# A nanobody against cryptophyte ribosomal protein S10B

A tryptophan sits in a short loop between two strands of 40S ribosomal protein S10B from Cryptophyceae, the target here. Nearby lie a phenylalanine and a tyrosine, with an aspartate on a neighbouring helix. The binder is a nanobody, whose binding loops are CDR1, CDR2 and CDR3.

Target sequence: MIITKQHKKIILTQIFKDGVLVIKKEKNVFDTNEKKIKNIAIIKLMKSLVSKGLITERFCWKFYYFILNDKGIKFLRKYLYIPENVVPLTLPFGN

Starting nanobody: DVQLVESGGGLVQAGGSLRVSCAASGRTLSVVMDGWFRQAPGKEREFVAAIYRIRGTTYYADSVKGRFTISRDSAKNTVYLQMNSLKPEDTAVYYCAAPEIVRDRRTNEPVVETYWGQGTQVTVSS

This is the structural model for those sequences.
Amino acid sequence: MIITKQHKKIILTQIFKDGVLVIKKEKNVFDTNEKKIKNIAIIKLMKSLVSKGLITERFCWKFYYFILNDKGIKFLRKYLYIPENVVPLTLPFGN
Amino acid sequence: DVQLVESGGGLVQAGGSLRVSCAASGRTLSVVMDGWFRQAPGKEREFVAAIYRIRGTTYYADSVKGRFTISRDSAKNTVYLQMNSLKPEDTAVYYCAAPEIVRDRRTNEPVVETYWGQGTQVTVSS
Repeated sequence: MIITKQHKKIILTQIFKDGVLVIKKEKNVFDTNEKKIKNIAIIKLMKSLVSKGLITERFCWKFYYFILNDKGIKFLRKYLYIPENVVPLTLPFGN
Repeated sequence: DVQLVESGGGLVQAGGSLRVSCAASGRTLSVVMDGWFRQAPGKEREFVAAIYRIRGTTYYADSVKGRFTISRDSAKNTVYLQMNSLKPEDTAVYYCAAPEIVRDRRTNEPVVETYWGQGTQVTVSS
């Protein structure tokens, strides 16, 4: 199943805002803004970003953690037209 | 860094209720999930419930759906598991878990490191 352009933007905006997307490996639906998007379509989208080096994938007890890296932040900021003063919630504040 | 302390375990009769708690201390800014796991004697540790901190989304193992409720008090940095309609097969040590997103010092890549509590015993008698 192909994710729509609108659903793609919703998911990409969410991972940018959160800095991570946590999703269970099953055929359930992912409810975002009252839109129901199948987990498998979201996982397929995330894995394409992993192959482009924009996201790091970790799997922990049936949960995928798709973690936005620095390349991914720059890419999504350009793709989604997000201003520089908006940063992901999981971005470390200067160590 | 992050320390997790469970409490509230005990002995309860089948059909009864119990609430276990997990208090977190230390830095938790990069912790986005809180989870409960359990391990019965001679069995592997199994997932029970989780809550996504950012949006409050909850997840449950099929064996506990409708009977257990996970919740979080962000002001107290504490996660709860309300266990109702308890069965003898719920007998286990209950562990809280907090996956944290950190950077590997050698590679500077993001990784998930999971912190575990010491566990609290829940025993359900028939």

All structures and changes in binding here come from computation, not experiment. Residues are numbered sequentially along each chain, without an antibody numbering scheme. Swaps are always in the binder, and each variant is built on and compared with the reference, the best design so far.

## CDR3 and CDR1

Is the V112P variant predicted to be a stronger binder? Yes, stronger, and it becomes the reference. In CDR3, proline lies against target R58 and Y65 just as valine does. Elsewhere, binder I101 leaves target V20 and forms a backbone hydrogen bond with G94, while binder S30 bonds to the backbone of P92 and G94. Proline restricts the backbone, so it may hold CDR3 in a favourable shape.

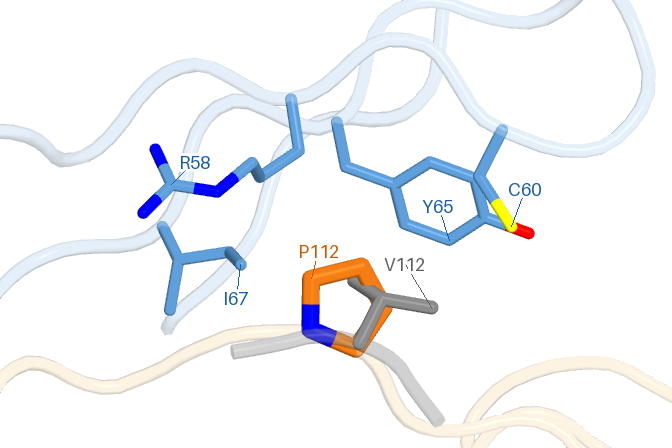
V112P, with the old side chain in gray, the new one in orange and target R58, C60, Y65 and I67 in blue. Dashes in these pictures mark polar contacts in a single prediction; a bond that most other predictions lack is treated as absent in the text.

Will R27T and V32Y let the binder engage the target more strongly? No, far less strongly in the model. In CDR1, threonine gives up R27's faint contact with the target's C-terminal tail. Tyrosine keeps valine's contact with target V20 and adds T90, but binder S30 loses its hydrogen bonds and M33 leaves target Y65. The larger ring may displace CDR1, though neither swap is tested alone.

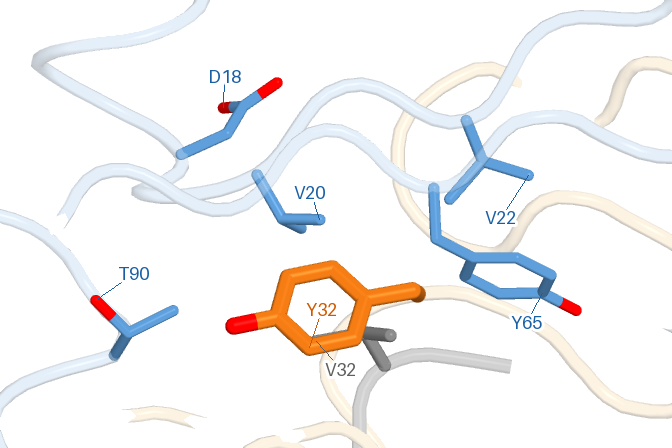
V32Y near target D18, V20, V22, Y65 and T90.

After P99V and T114E, does predicted binding go down? No, it goes up, and both CDR3 swaps join the reference. Valine keeps proline's contacts with target W61 and Y65. Glutamate hydrogen-bonds to W61 as threonine does, but rests against C60 instead. Binder A50 meets target F63 and S30 meets F93, while the hydrogen bonds from S30 and I101 to the tail disappear. Valine may fit the aromatic surface better, but the contacts do not clearly explain the gain.

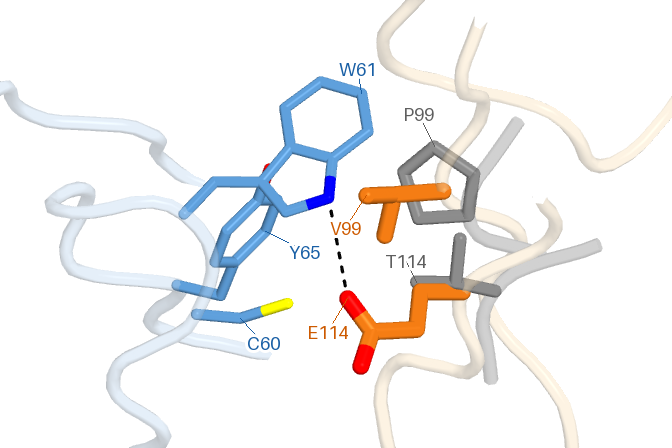
P99V and T114E beside target C60, W61 and Y65.

## The surface around target D18 and V22

Would the S30Y, Y52L, I54R variant be predicted to bind less well than the reference? Yes, less well. In CDR1, Y30 leaves target F93 for D18, V20, L89 and T90. In CDR2, R54 keeps isoleucine's contacts and adds a salt bridge to target D18. However, L52 retains only target V22, losing tyrosine's contact with V20 and its hydrogen bond to D18. The additions may not make up for a ring that covers both valines.

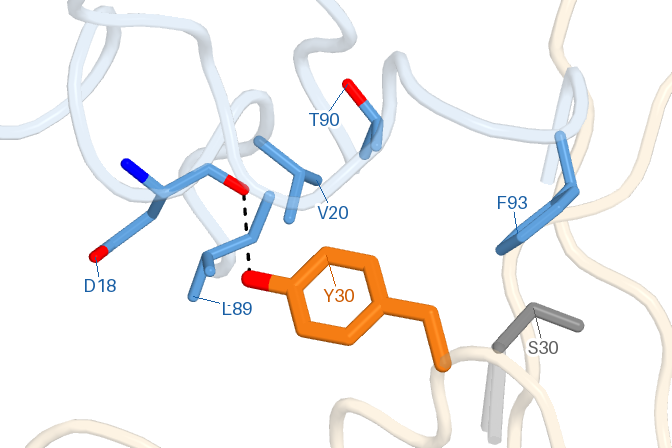
S30Y with target D18, V20, L89, T90 and F93.

Would one anticipate weaker binding from Y52V and E109N? Yes, the prediction is weaker. Valine, like leucine, reaches target V22 but neither V20 nor D18. In CDR3, the shorter asparagine loses glutamate's hydrogen bond to target N69. New binder hydrogen bonds to the tail apparently do not compensate. Suspicion falls again on position 52, although the swaps are not separated.

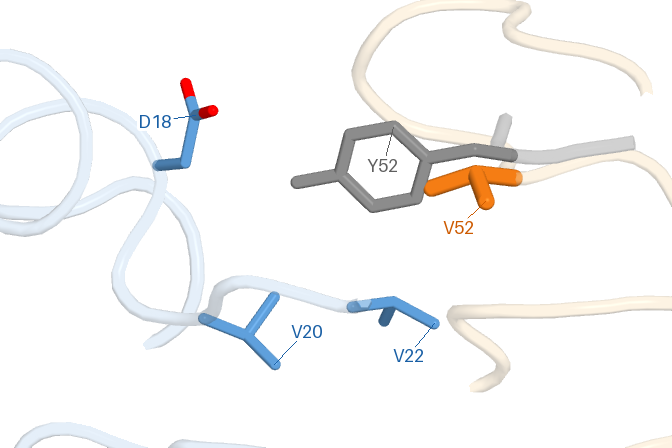
Y52V facing target D18, V20 and V22.

Is the M33F, V111W variant a stronger binder in the model? No, it is far weaker. In CDR1, phenylalanine touches the same target residues as methionine: V22, W61, F63 and Y65. In CDR3, tryptophan leans on target R58, which valine only grazes. Binder E109 and E114 lose their hydrogen bonds to N69 and W61, suggesting that the rigid rings push neighbouring contacts out of place.

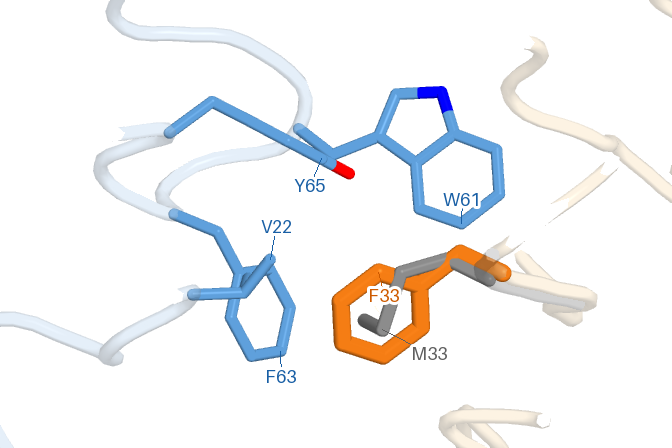
M33F among target V22, W61, F63 and Y65.

Will L29V, S30A and I54T let the binder engage more strongly? No, less strongly, by the prediction. The smaller CDR1 residues both lose touch with target F93. Threonine trades isoleucine's packing against target D18 and L89 for a hydrogen bond to D18, while binder Y52 loses D18 and V20 and bonds to the backbone of V22. Lost nonpolar contact is a plausible cause.

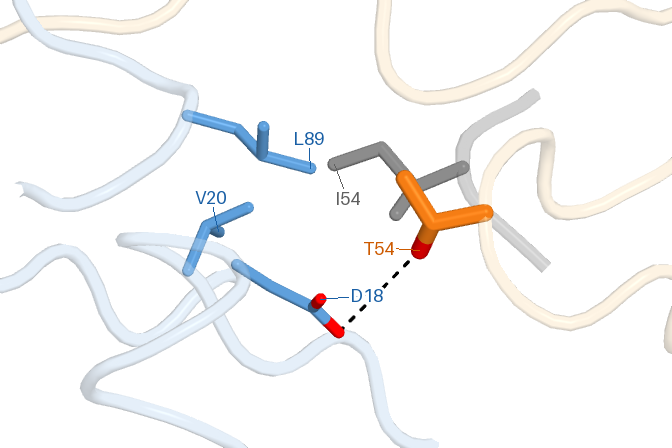
I54T beside target D18, V20 and L89.

With Y52I and P112Q, does modelled binding go down? Yes, sharply. Isoleucine is another aliphatic residue at position 52 that holds only target V22. Glutamine keeps target R58 but loses Y65, and lacks proline's rigidity. Binder M33 also leaves V22, and I54 leaves L89. Weakening CDR2 and CDR3 together could explain the size of the drop.

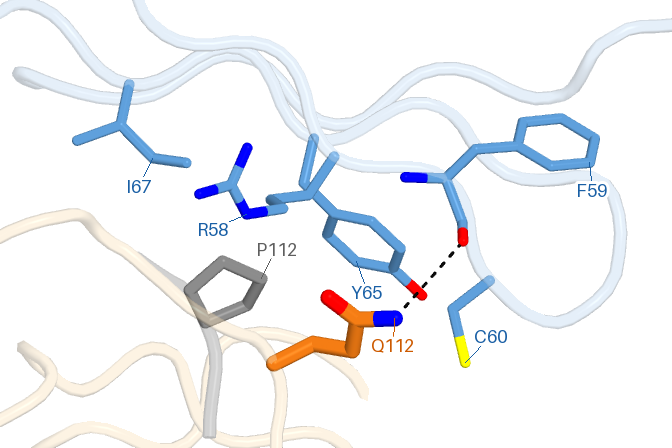
P112Q near target R58, F59, C60, Y65 and I67.

## The aromatic patch and its surroundings

Would the Y59F variant be expected to bind less well than the reference? No, about as well, so the reference stays. This CDR2 ring still rests on target F63 but no longer touches K24, and binder Y52 gains a hydrogen bond to the backbone of V20. Neither the hydroxyl at position 59 nor its K24 contact seems important.

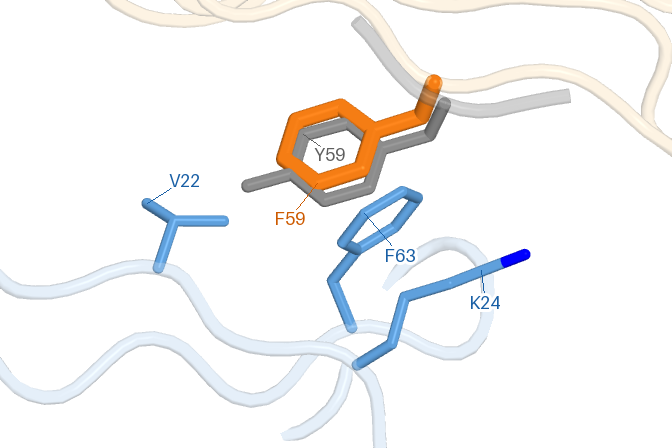
Y59F with target V22, K24 and F63.

Would one anticipate weaker binding from S30W, A50W and V111Y? Yes, much weaker binding is predicted. W30 exchanges target F93 for P92 and a hydrogen bond to N95. In CDR2, W50 adds target W61 to alanine's contact with F63, while Y111 only skims the target. Binder M33 loses F63 and Y65, so the added bulk may crowd it off the aromatic patch.

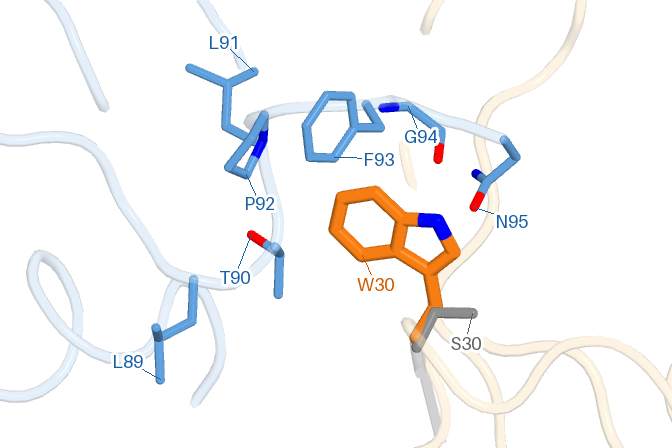
S30W beside the target's tail, from L89 to N95.

Is the Y52E, Y59N, V99Y variant predicted to be a stronger binder? No, it is far weaker, and the nanobody shifts on the target. Glutamate keeps only target V22 and brings a negative charge near D18. Asparagine retains K24 and F63 and bonds to the backbone of target K62, while Y99 adds C60 to valine's contacts. Binder M33 loses V22, and framework F47 moves from F63 to K62. Charge repulsion and crowding are both possible causes.

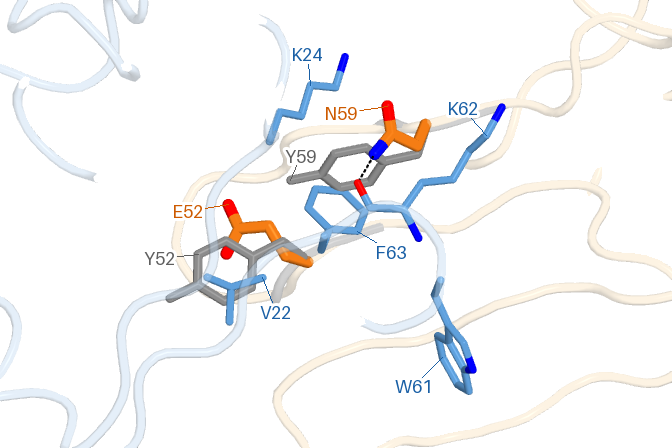
Y59N and Y52E near target V22, K24, W61, K62 and F63, with the old binder laid onto the new pose.

Will I54T and V99F let the binder engage more strongly? No, the model has it engaging far less strongly. This time threonine keeps target L89 and loses D18. Phenylalanine holds target Y65 but, unlike valine, misses W61, which binder W116 now touches. Both variants with a ring at position 99 fare badly, hinting at limited room, though both carry other swaps.

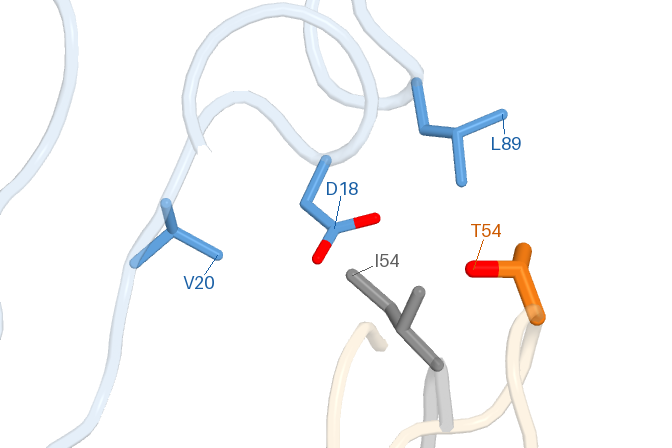
I54T near target D18, V20 and L89.

After E109S, does predicted binding go down? No, it stays about level, and the reference is unchanged. Serine loses the hydrogen bond to target N69 and only brushes T56. Binder Y52 exchanges its bond to D18 for one to the backbone of V20, and S30 bonds to G94. These polar links appear replaceable, which makes Y52V the likelier cause of the earlier loss with E109N.

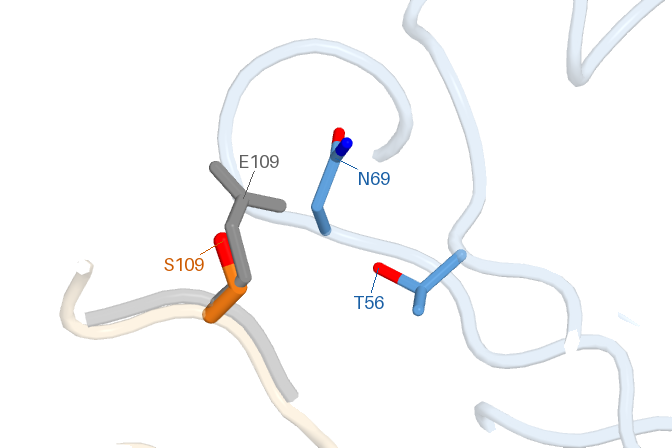
E109S beside target T56 and N69.

Would the M33F, D34F, Y59K variant bind less well in the model? Yes, far less well. F33 now only grazes target V22 and Y65 and loses W61 and F63. Its CDR1 neighbour F34 lacks even aspartate's slight touch on W61, and lysine gives up tyrosine's contacts with K24 and F63. Binder A50 also leaves F63. Uncovering so much of the aromatic patch probably accounts for the fall.

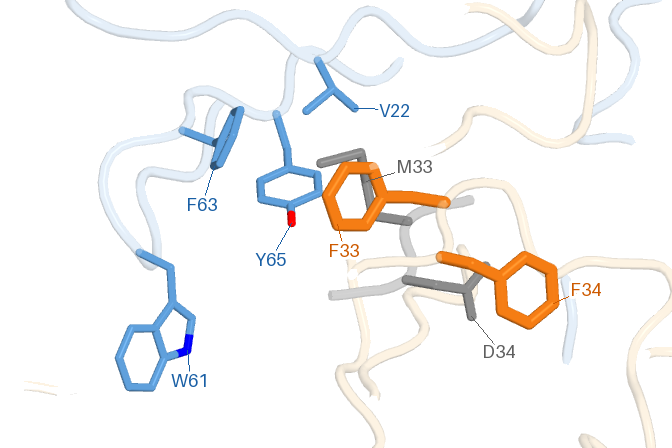
M33F and D34F near target V22, W61, F63 and Y65.

## CDR3 and the target's tail

Would one anticipate weaker binding from R103L, E109Q and E114T? No, better binding is predicted, and this variant becomes the reference. Leucine gives up arginine's salt bridge to target D70, but settles against F93 and forms a backbone hydrogen bond with G94. Binder I101 also bonds to G94, and V102 lies against it. Glutamine keeps the bond to target N69 and adds packing, while the restored T114 trades C60 for packing against W61, still hydrogen-bonded to it. A closer fit along the tail may help, but no swap can take the credit alone.

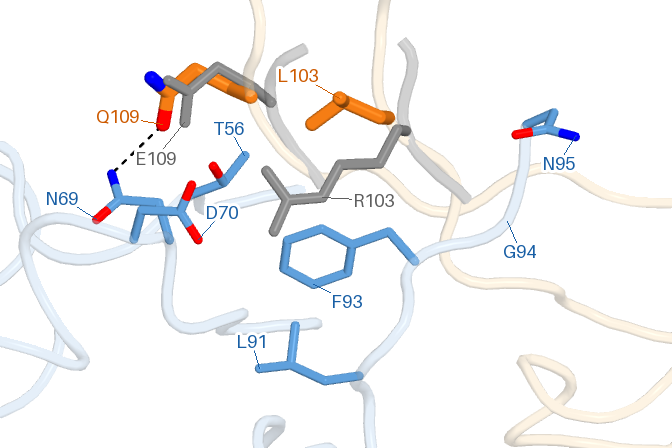
R103L and E109Q with target T56, N69, D70, L91, F93, G94 and N95.

Is the A98I, V102D, L103I variant a stronger binder by prediction? No, it is far weaker. Position 98 only grazes target W61 with either residue. Aspartate loses valine's contacts with target G94 and N95, and isoleucine loses leucine's hold on F93 and G94. Binder I101 also leaves F93. A new charge, or branching close to the backbone, may peel CDR3 away from the tail.

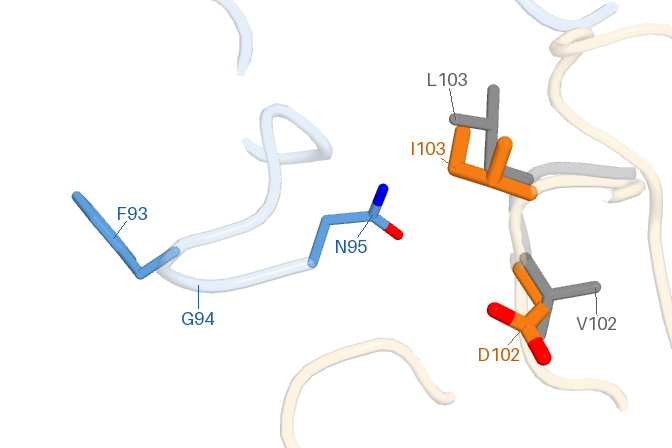
L103I and V102D beside target F93, G94 and N95.

## The whole interface

The best design overall is the R103L, E109Q, E114T variant. It differs from the start by P99V, R103L, E109Q and V112P, and is predicted to bind far better, with a confidently modelled interface.

Final nanobody: DVQLVESGGGLVQAGGSLRVSCAASGRTLSVVMDGWFRQAPGKEREFVAAIYRIRGTTYYADSVKGRFTISRDSAKNTVYLQMNSLKPEDTAVYYCAAVEIVLDRRTNQPVPETYWGQGTQVTVSS

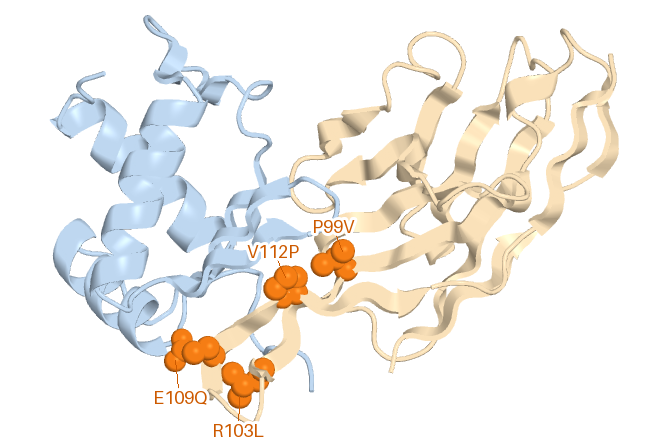
The final complex, with the target pale blue, the binder pale orange and side chains that differ from the start as orange spheres.

The predictions favour nonpolar cover for target W61, F63 and Y65: a flexible methionine at binder position 33, compact A50 and V99, and rings at 37, 47 and 59, where tyrosine and phenylalanine both serve. Proline at 112 suits target R58 and Y65, the only gain traced to a single swap.

Around target D18, they favour Y52 spanning V20 and V22, with I54 reaching L89 and R55 supplying a salt bridge. Along the tail, they favour nonpolar I101, V102 and L103, with backbone hydrogen bonds to G94. Polar Q109 and T114 meet target N69 and W61, though position 109 tolerates serine.

The predictions argue against replacing Y52 with aliphatic or acidic residues, adding large rings at 30, 32, 33, 50, 99 or 111, and disturbing the tail contacts at 102 and 103. These warnings come from combined swaps, so each is tentative for any single position.